# Reading a nanobody interface on an HxlR-type protein

The target is an HxlR-type helix-turn-helix domain protein. Its binding site spans helices, strands and loops, with hydrophobic side chains lying beside charged ones.

Target sequence: MKKITSKSGCAVETTLSVIGGTWKPIILFRLLLGKMRFMQLAHSIPSVTQRMLTLQLRELECDGVILRTIYPEVPPRVEYELTELGFSLQPILEMMNDWGRNYQKINEVSNDNLDIT

The binder is a nanobody, starting from this sequence: DVQLVESGGGLVQAGGSLRLSCAASGFTFSEYRMYWGRQAPGKGREWVSSISADGNLTAYASSVKGRFTISRDNAKNTLYLQMNNLKPEDTALYYCAKSTISKYGNRDSNSIDYWGQGTQVTVSS

This is the structural model for those sequences.
């Protein structure tokens, strides 16, 4: 595995180099529960294109947080699963989700108070 | 020879509780993440919960979070699912599965999916 360095000296930058962007945390969140085929992932994230999903999955595999398995059926079945390193991200992903949910509530209360009529 | 055998299902009234067990053999249980999945009549399979090899990290589907608790006893090679406040929509065949890669990075040699035959849970209203 290649040495990872941060330009800022902050380890948050290293974390973002692995899970940064819109799609990677969502993909990882879906895989917390179990193995998924490509189309199962694509359907669970309707806004992502299949080309973008392919690129994201390749990067996550390269970074060692997911595993791609090809089962020798006819036709072959391909599934994705978290590695142990990938699963260790769970507390971070849950905190991101919790913070996002609370942020939505703050905006909902502000909108309710605007009395736009 | 990997074998997963689920038990503990049955008929229960809404609001009731059940504890499922999954007896594992044929692999070093303590080295693998484990999963619970379910399949309701006329629906596809869905994952319900997962647990890390050492038992310290757990994840739950939003539909069961706060009601279900996954646990494991590595000394007994057994996976558990405690199901509380059961609802009719929890009615399904429940099955356990193991990860394909160990906590040490060892892959299963034949790329074979392993899951049990399942145990039926039926929740009456």
């Amino acid at each position: 595995m290649k040495k990872i360095t941060s330009k800022s000296g902050c380890a948050v930058e290293t974390t973002l180099s692995v899970i940064g962007g819109t799609w990677k945390p969502i993909i990882l969140f879906r895989l917390l529960l179990g193995k998924m085929r490509f189309m199962q992932l694509a359907h669970s994230i309707p806004s992502v294109t299949q080309r973008m999903l392919t690129l994201q999955l390749r990067e996550l595999e390269c970074d060692g947080v997911i595993l791609r398995t090809i089962y020798p059926e006819v036709p072959p079945r391909v599934e994705y699963e978290l590695t142990e390193l990938g699963f260790s991200l769970q507390p971070i992903l849950e905190m991101m989700n919790d913070w996002g949910r609370n942020y939505q509530k703050i905006n909902e209360v502000s909108n309710d108070n605007l009395d736009i009529t | 020879d990997v074998q997963l055998v689920e038990s503990g299902g049955g008929l229960v009234q809404a609001g009731g509780s059940l504890r499922l067990s999954c007896a594992a053999s044929g692999f070093t249980f303590s080295e693998y993440r484990m999963y619970w999945g379910r399949q309701a009549p006329g629906k596809g399979r869905e994952w319900v919960s997962s647990i890390s090899a050492d038992g310290n990290l757990t994840a739950y589907a939003s539909s069961v979070k706060g009601r279900f608790t996954i646990s494991r006893d590595n000394a007994k090679n057994t996976l558990y699912l405690q199901m509380n406040n059961l609802k009719p929509e929890d009615t399904a065949l429940y099955y356990c599965a193991k990860s394909t890669i160990s906590k040490y990075g060892n892959r299963d040699s034949n790329s074979i999916d392993y899951w049990g035959q399942g145990t039926q849970v039926t929740v009456s209203s």

Every structure and binding effect described here is computed, not measured. Residues are numbered sequentially along each chain, without an antibody numbering scheme. Each variant is built on and compared with the best design so far, called the reference.

## E31K/R33Q/S50G

Does E31K/R33Q/S50G impair binding to the target?

Prediction: Yes, binding is severely impaired. In the reference, binder R33 forms salt bridges with target E81 and E84, binder S50 hydrogen-bonds to the backbone of target L32, and binder E31 has no steady partner. The variant cannot be placed reliably. Losing the arginine's charge is a plausible cause, but the three mutations are not separated.

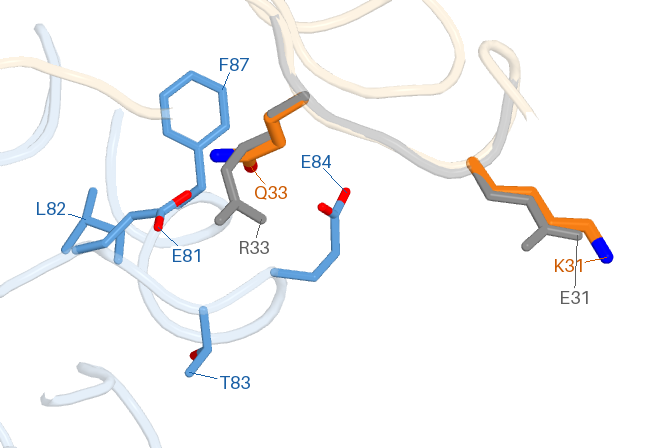
R33Q and E31K overlaid on the reference pose near target E81, E84 and F87, with old side chains gray, new ones orange and target residues blue. Dashes in these pictures mark polar contacts in a single prediction; the text goes by what most predictions agree on, which may be fewer bonds.

## S50G/S99T/S111T

Does S50G/S99T/S111T confer improved recognition of the target?

Prediction: No, recognition worsens sharply. Beforehand, binder S50 meets target L32 and L33, S99 grazes target E81, and S111 rests on target Y71. Afterward, no dependable pose emerges. Glycine removes a hydrogen-bonding hydroxyl and each threonine adds a branch, so any of them might contribute.

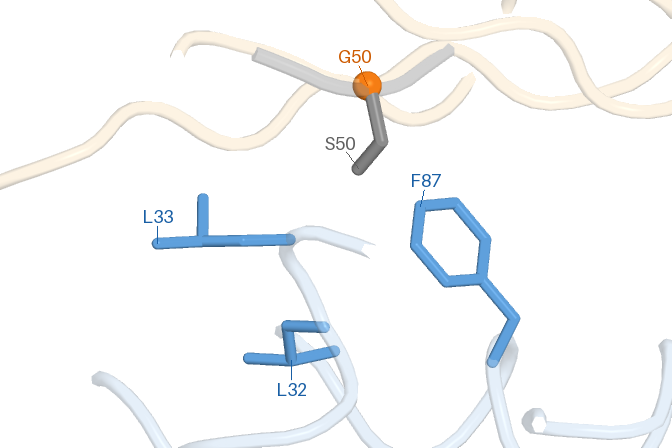
S50G overlaid on the reference pose beside target L32, L33 and F87.

## R107H/S111V/I112V

Does the R107H/S111V/I112V variant weaken or strengthen association with the target?

Prediction: It weakens it greatly. In the reference CDR3, R107 lies against target L67, while S111 and, faintly, I112 touch target Y71. The variant's placement is uncertain, so its contacts cannot tell us which mutation matters.

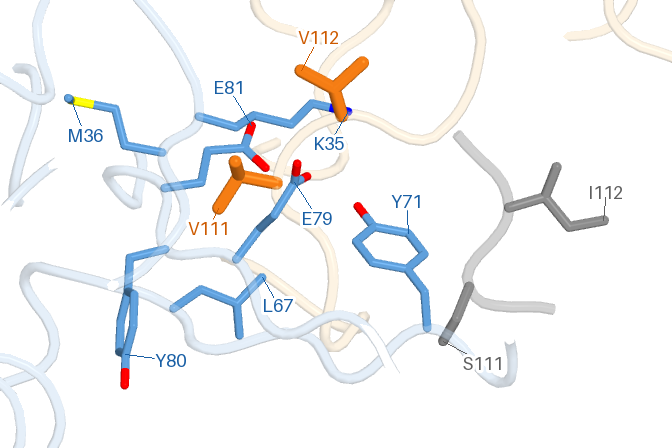
S111V and I112V overlaid on the reference pose near target L67, Y71 and E79.

## A53F/S99G/T100V

Does A53F/S99G/T100V give better affinity than the reference has?

Prediction: No, much poorer affinity. Binder T100 normally hydrogen-bonds to target E81 through both backbone and side chain, whereas A53 and S99 only brush target E84 and E81, respectively. Valine keeps threonine's shape but lacks its hydroxyl. That may be costly, though without a trustworthy pose the bulky phenylalanine and flexible glycine remain suspects too.

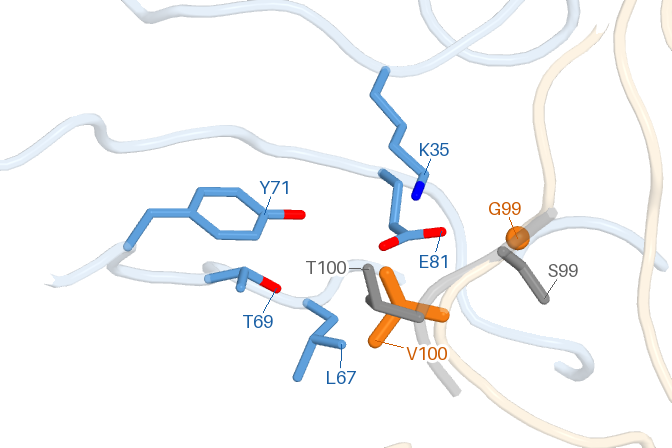
T100V and S99G with target K35, Y71 and E81.

## K103Y

Suppose K103Y is introduced into the binder. What happens to its binding?

Prediction: It likely improves a great deal. This CDR3 position packs against target E84 as either lysine or tyrosine. The lysine makes no salt bridge there, and a ring may offer a broader, more rigid surface. Elsewhere, binder K65 gains a salt bridge with target E94, binder R33 gains packing against target L82, and a hydrogen bond to target Y71 passes from binder D113 to T100. This variant becomes the reference.

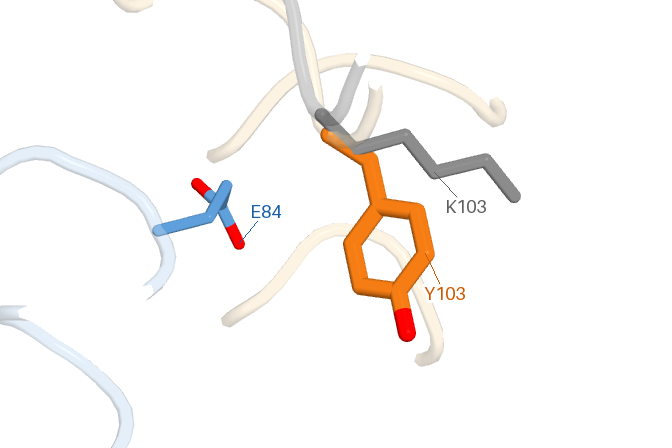
K103Y beside target E84.

## R33I/Y35H/I112M

Does R33I/Y35H/I112M impair binding to the target?

Prediction: Yes, and heavily. Isoleucine cannot reproduce the salt bridges from binder R33 to target E81 and E84. Binder Y35, also in CDR1, hydrogen-bonds to that same E81 and covers target L33 through K35, while binder I112 hardly meets the target. No clear pose remains, perhaps because two partners of E81 change together.

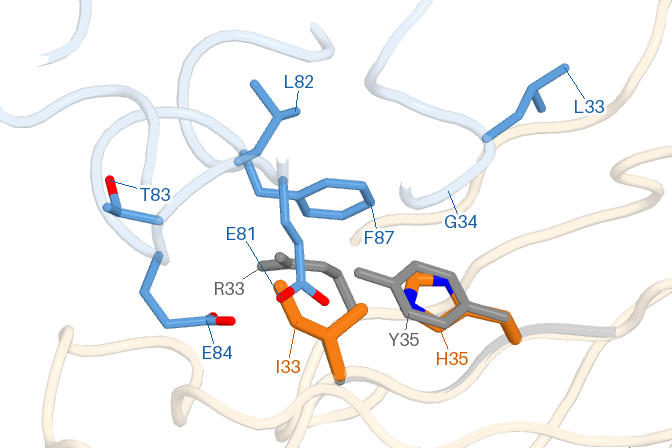
R33I and Y35H overlaid on the reference pose near target L33, E81, E84 and F87.

## S111P

Does S111P confer improved recognition of the target?

Prediction: No, recognition is far worse. In the current reference, binder S111 hydrogen-bonds to the backbone of target I70. Proline lacks the hydroxyl and restricts the loop's backbone. Either effect could explain why, in this sequence context, the binder finds no convincing placement.

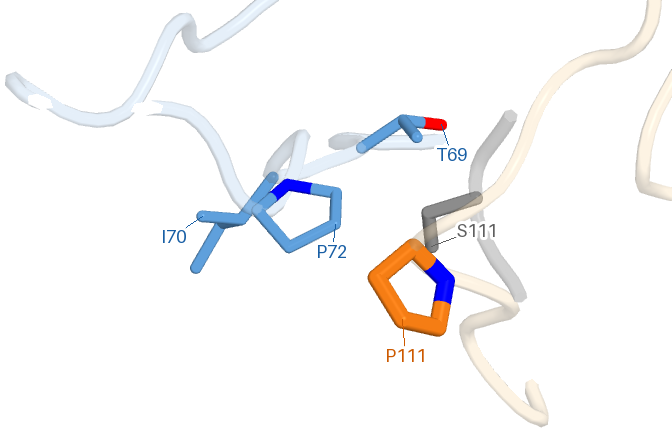
S111P with target T69, I70 and P72.

## S50I

Does the S50I variant weaken or strengthen association with the target?

Prediction: It weakens it markedly. Binder S50, in CDR2, sits against target L33 and F87 while hydrogen-bonding to the L32 backbone. Isoleucine cannot make that bond and may crowd the space, although the new pose is too uncertain to show this. Hydrophobic neighbors do not always call for a hydrophobic side chain.

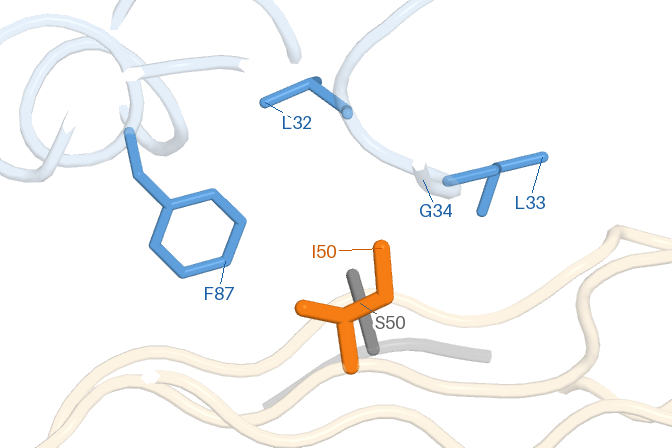
S50I among target L32, L33, G34 and F87.

## Y35S/S50K/S99A

Does Y35S/S50K/S99A give better affinity than the reference has?

Prediction: No, far poorer affinity. The binder loses the Y35 ring that lies across target L33 through K35, and a long, charged lysine replaces the serine bonded to target L32. Binder S99 only skims target E81. The variant has no reliable pose, but a gap at 35 and crowding at 50 are reasonable guesses.

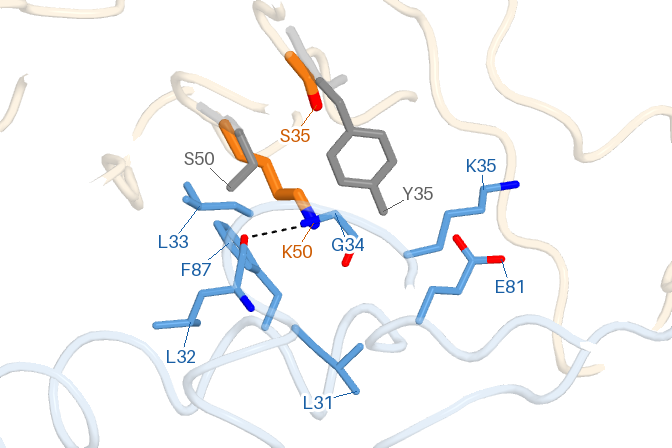
S50K and Y35S near target L32, L33, K35 and E81.

## S111Y

Suppose S111Y is introduced into the binder. What happens to its binding?

Prediction: Probably little change at all. The serine's hydrogen bond to target I70 gives way to tyrosine packing against target T69 and P72. The exchange appears roughly even, suggesting that this bond is replaceable. The reference keeps its serine.

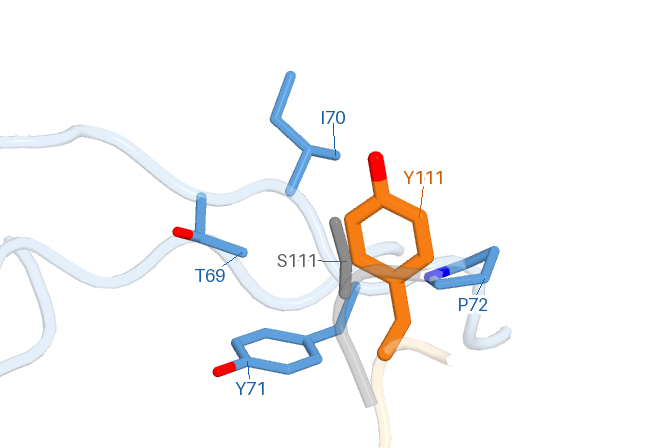
S111Y with target T69, I70, Y71 and P72.

## Y35F/L57I/R107K

Does Y35F/L57I/R107K impair binding to the target?

Prediction: Yes, binding is greatly impaired. Phenylalanine lacks the hydroxyl that binder Y35 offers target E81. Isoleucine reshapes binder position 57, which lies against target F87, Q90 and P91, and lysine replaces the arginine resting on target L67. Each mutation looks conservative, yet together they leave no credible pose, and none can be singled out.

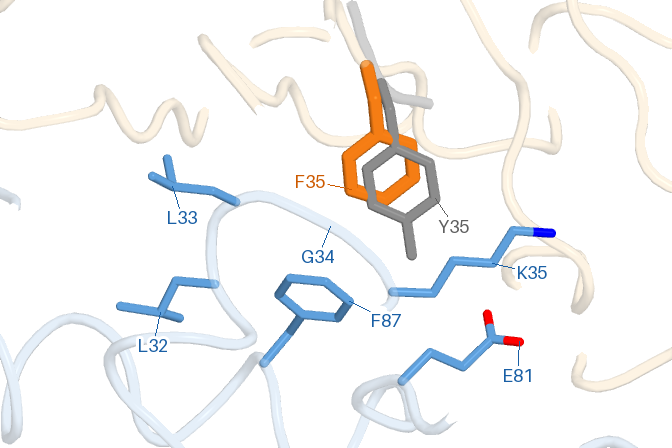
Y35F near target L33, G34, K35 and E81.

## S52I/S111P/I112L

Does S52I/S111P/I112L confer improved recognition of the target?

Prediction: Yes, recognition improves. Binder position 52, in CDR2, still meets target F87, now with a hydrophobic side chain that may suit the ring better. Binder P111 trades the hydrogen bond to target I70 for packing against T69, and L112, like its predecessor, only grazes target Y71. Binder R33 gains a hydrogen bond to the target T83 backbone and loses its packing against L82.

Proline alone is predicted to be harmful, so its companions apparently offset or accommodate it. All three mutations enter the reference.

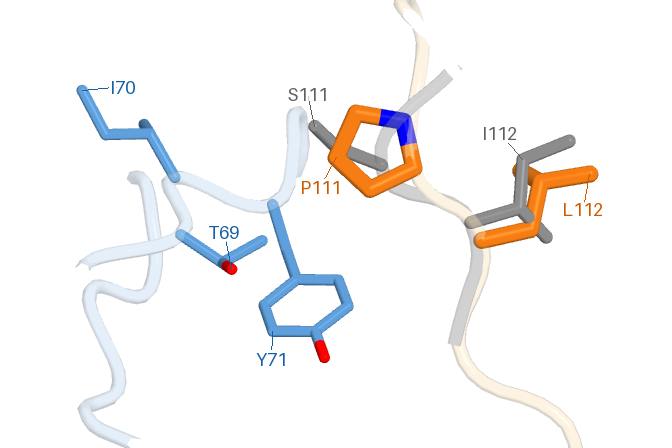
S111P and I112L with target T69, I70 and Y71.

## S50G/Y103I/N106T

Does the S50G/Y103I/N106T variant weaken or strengthen association with the target?

Prediction: It weakens it. Binder G50 loses the hydrogen bond to target L32 and keeps only faint contacts. Binder I103 still touches target E84, as I52 now does, and position 106 has no steady partner before or after. Hydrogen bonds from binder R33 to target T83 and binder Y35 to target E81 also disappear. The result fits a role for S50 without isolating it.

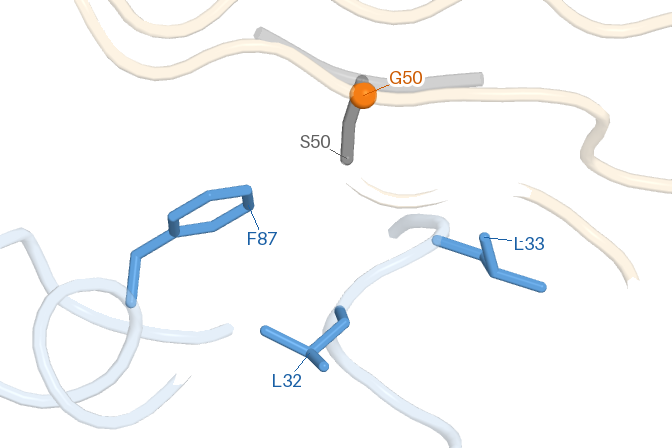
S50G beside target L32, L33 and F87.

## I52S

Does I52S give better affinity than the reference has?

Prediction: No, much poorer affinity. Isoleucine packs against target F87, whereas the restored serine makes no lasting contact here. Binder R33 also loses its salt bridge with target E81, and binder L57 its contact with target Q90. This single reversal suggests that I52 helps seat the surrounding interface.

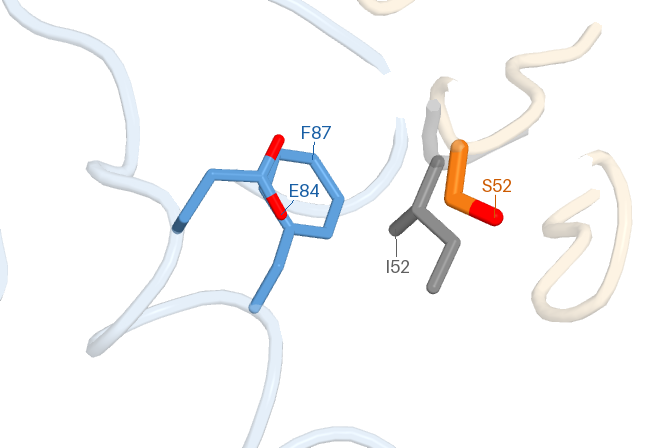
I52S with target E84 and F87.

## L112I

Suppose L112I is introduced into the binder. What happens to its binding?

Prediction: It probably weakens a great deal. Both isomers scarcely reach target Y71, so direct contacts do not explain the result. Elsewhere, binder R33 and Y35 lose hydrogen bonds to target T83 and E81, respectively, and binder R45 approaches the like-charged target R77. Branching nearer the backbone may shift CDR3 and, with it, the binder's seating.

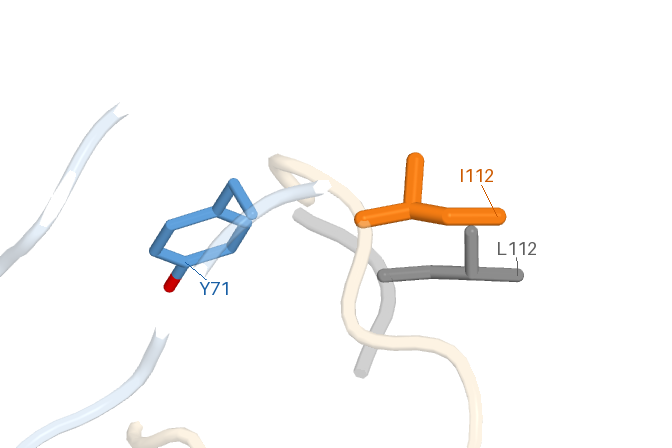
L112I beside target Y71.

## The design with S52I/K103Y/S111P/I112L

The best design overall carries S52I/K103Y/S111P/I112L. It is predicted to bind far better than the start, with moderate confidence in the modelled interface.

Final sequence: DVQLVESGGGLVQAGGSLRLSCAASGFTFSEYRMYWGRQAPGKGREWVSSIIADGNLTAYASSVKGRFTISRDNAKNTLYLQMNNLKPEDTALYYCAKSTISYYGNRDSNPLDYWGQGTQVTVSS

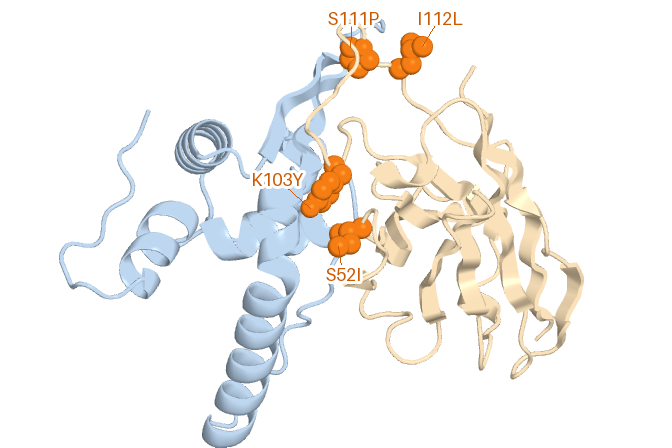
The whole final complex, with the target pale blue, the binder pale orange and side chains that differ from the start as orange spheres.

## What does this target want from a binder?

The predictions favor charged and polar partners for the target's acidic patch: binder R33 for target E81 and E84, and the hydroxyls of binder Y35 and T100 for E81. That evidence comes from contacts and combined mutations. A single mutation favors tyrosine over lysine at binder 103, despite its acidic neighbor. Binder D113 pairs with target K35 and R77, binder K65 with target E94, and binder W47 lies against target L33 and G34, though none is varied.

Around target L32, L33 and F87, the predictions favor a small hydrogen-bonding serine at binder 50 and a hydrophobic isoleucine at 52, with L57 retained alongside. In CDR3 they favor leucine at 112. Position 111 tolerates tyrosine, while proline fares well only in company with I52 and L112.

They argue against stripping away the partners of target E81, placing bulk or glycine at binder 50, and assuming that a conservative mutation is harmless because the residue hardly touches the target.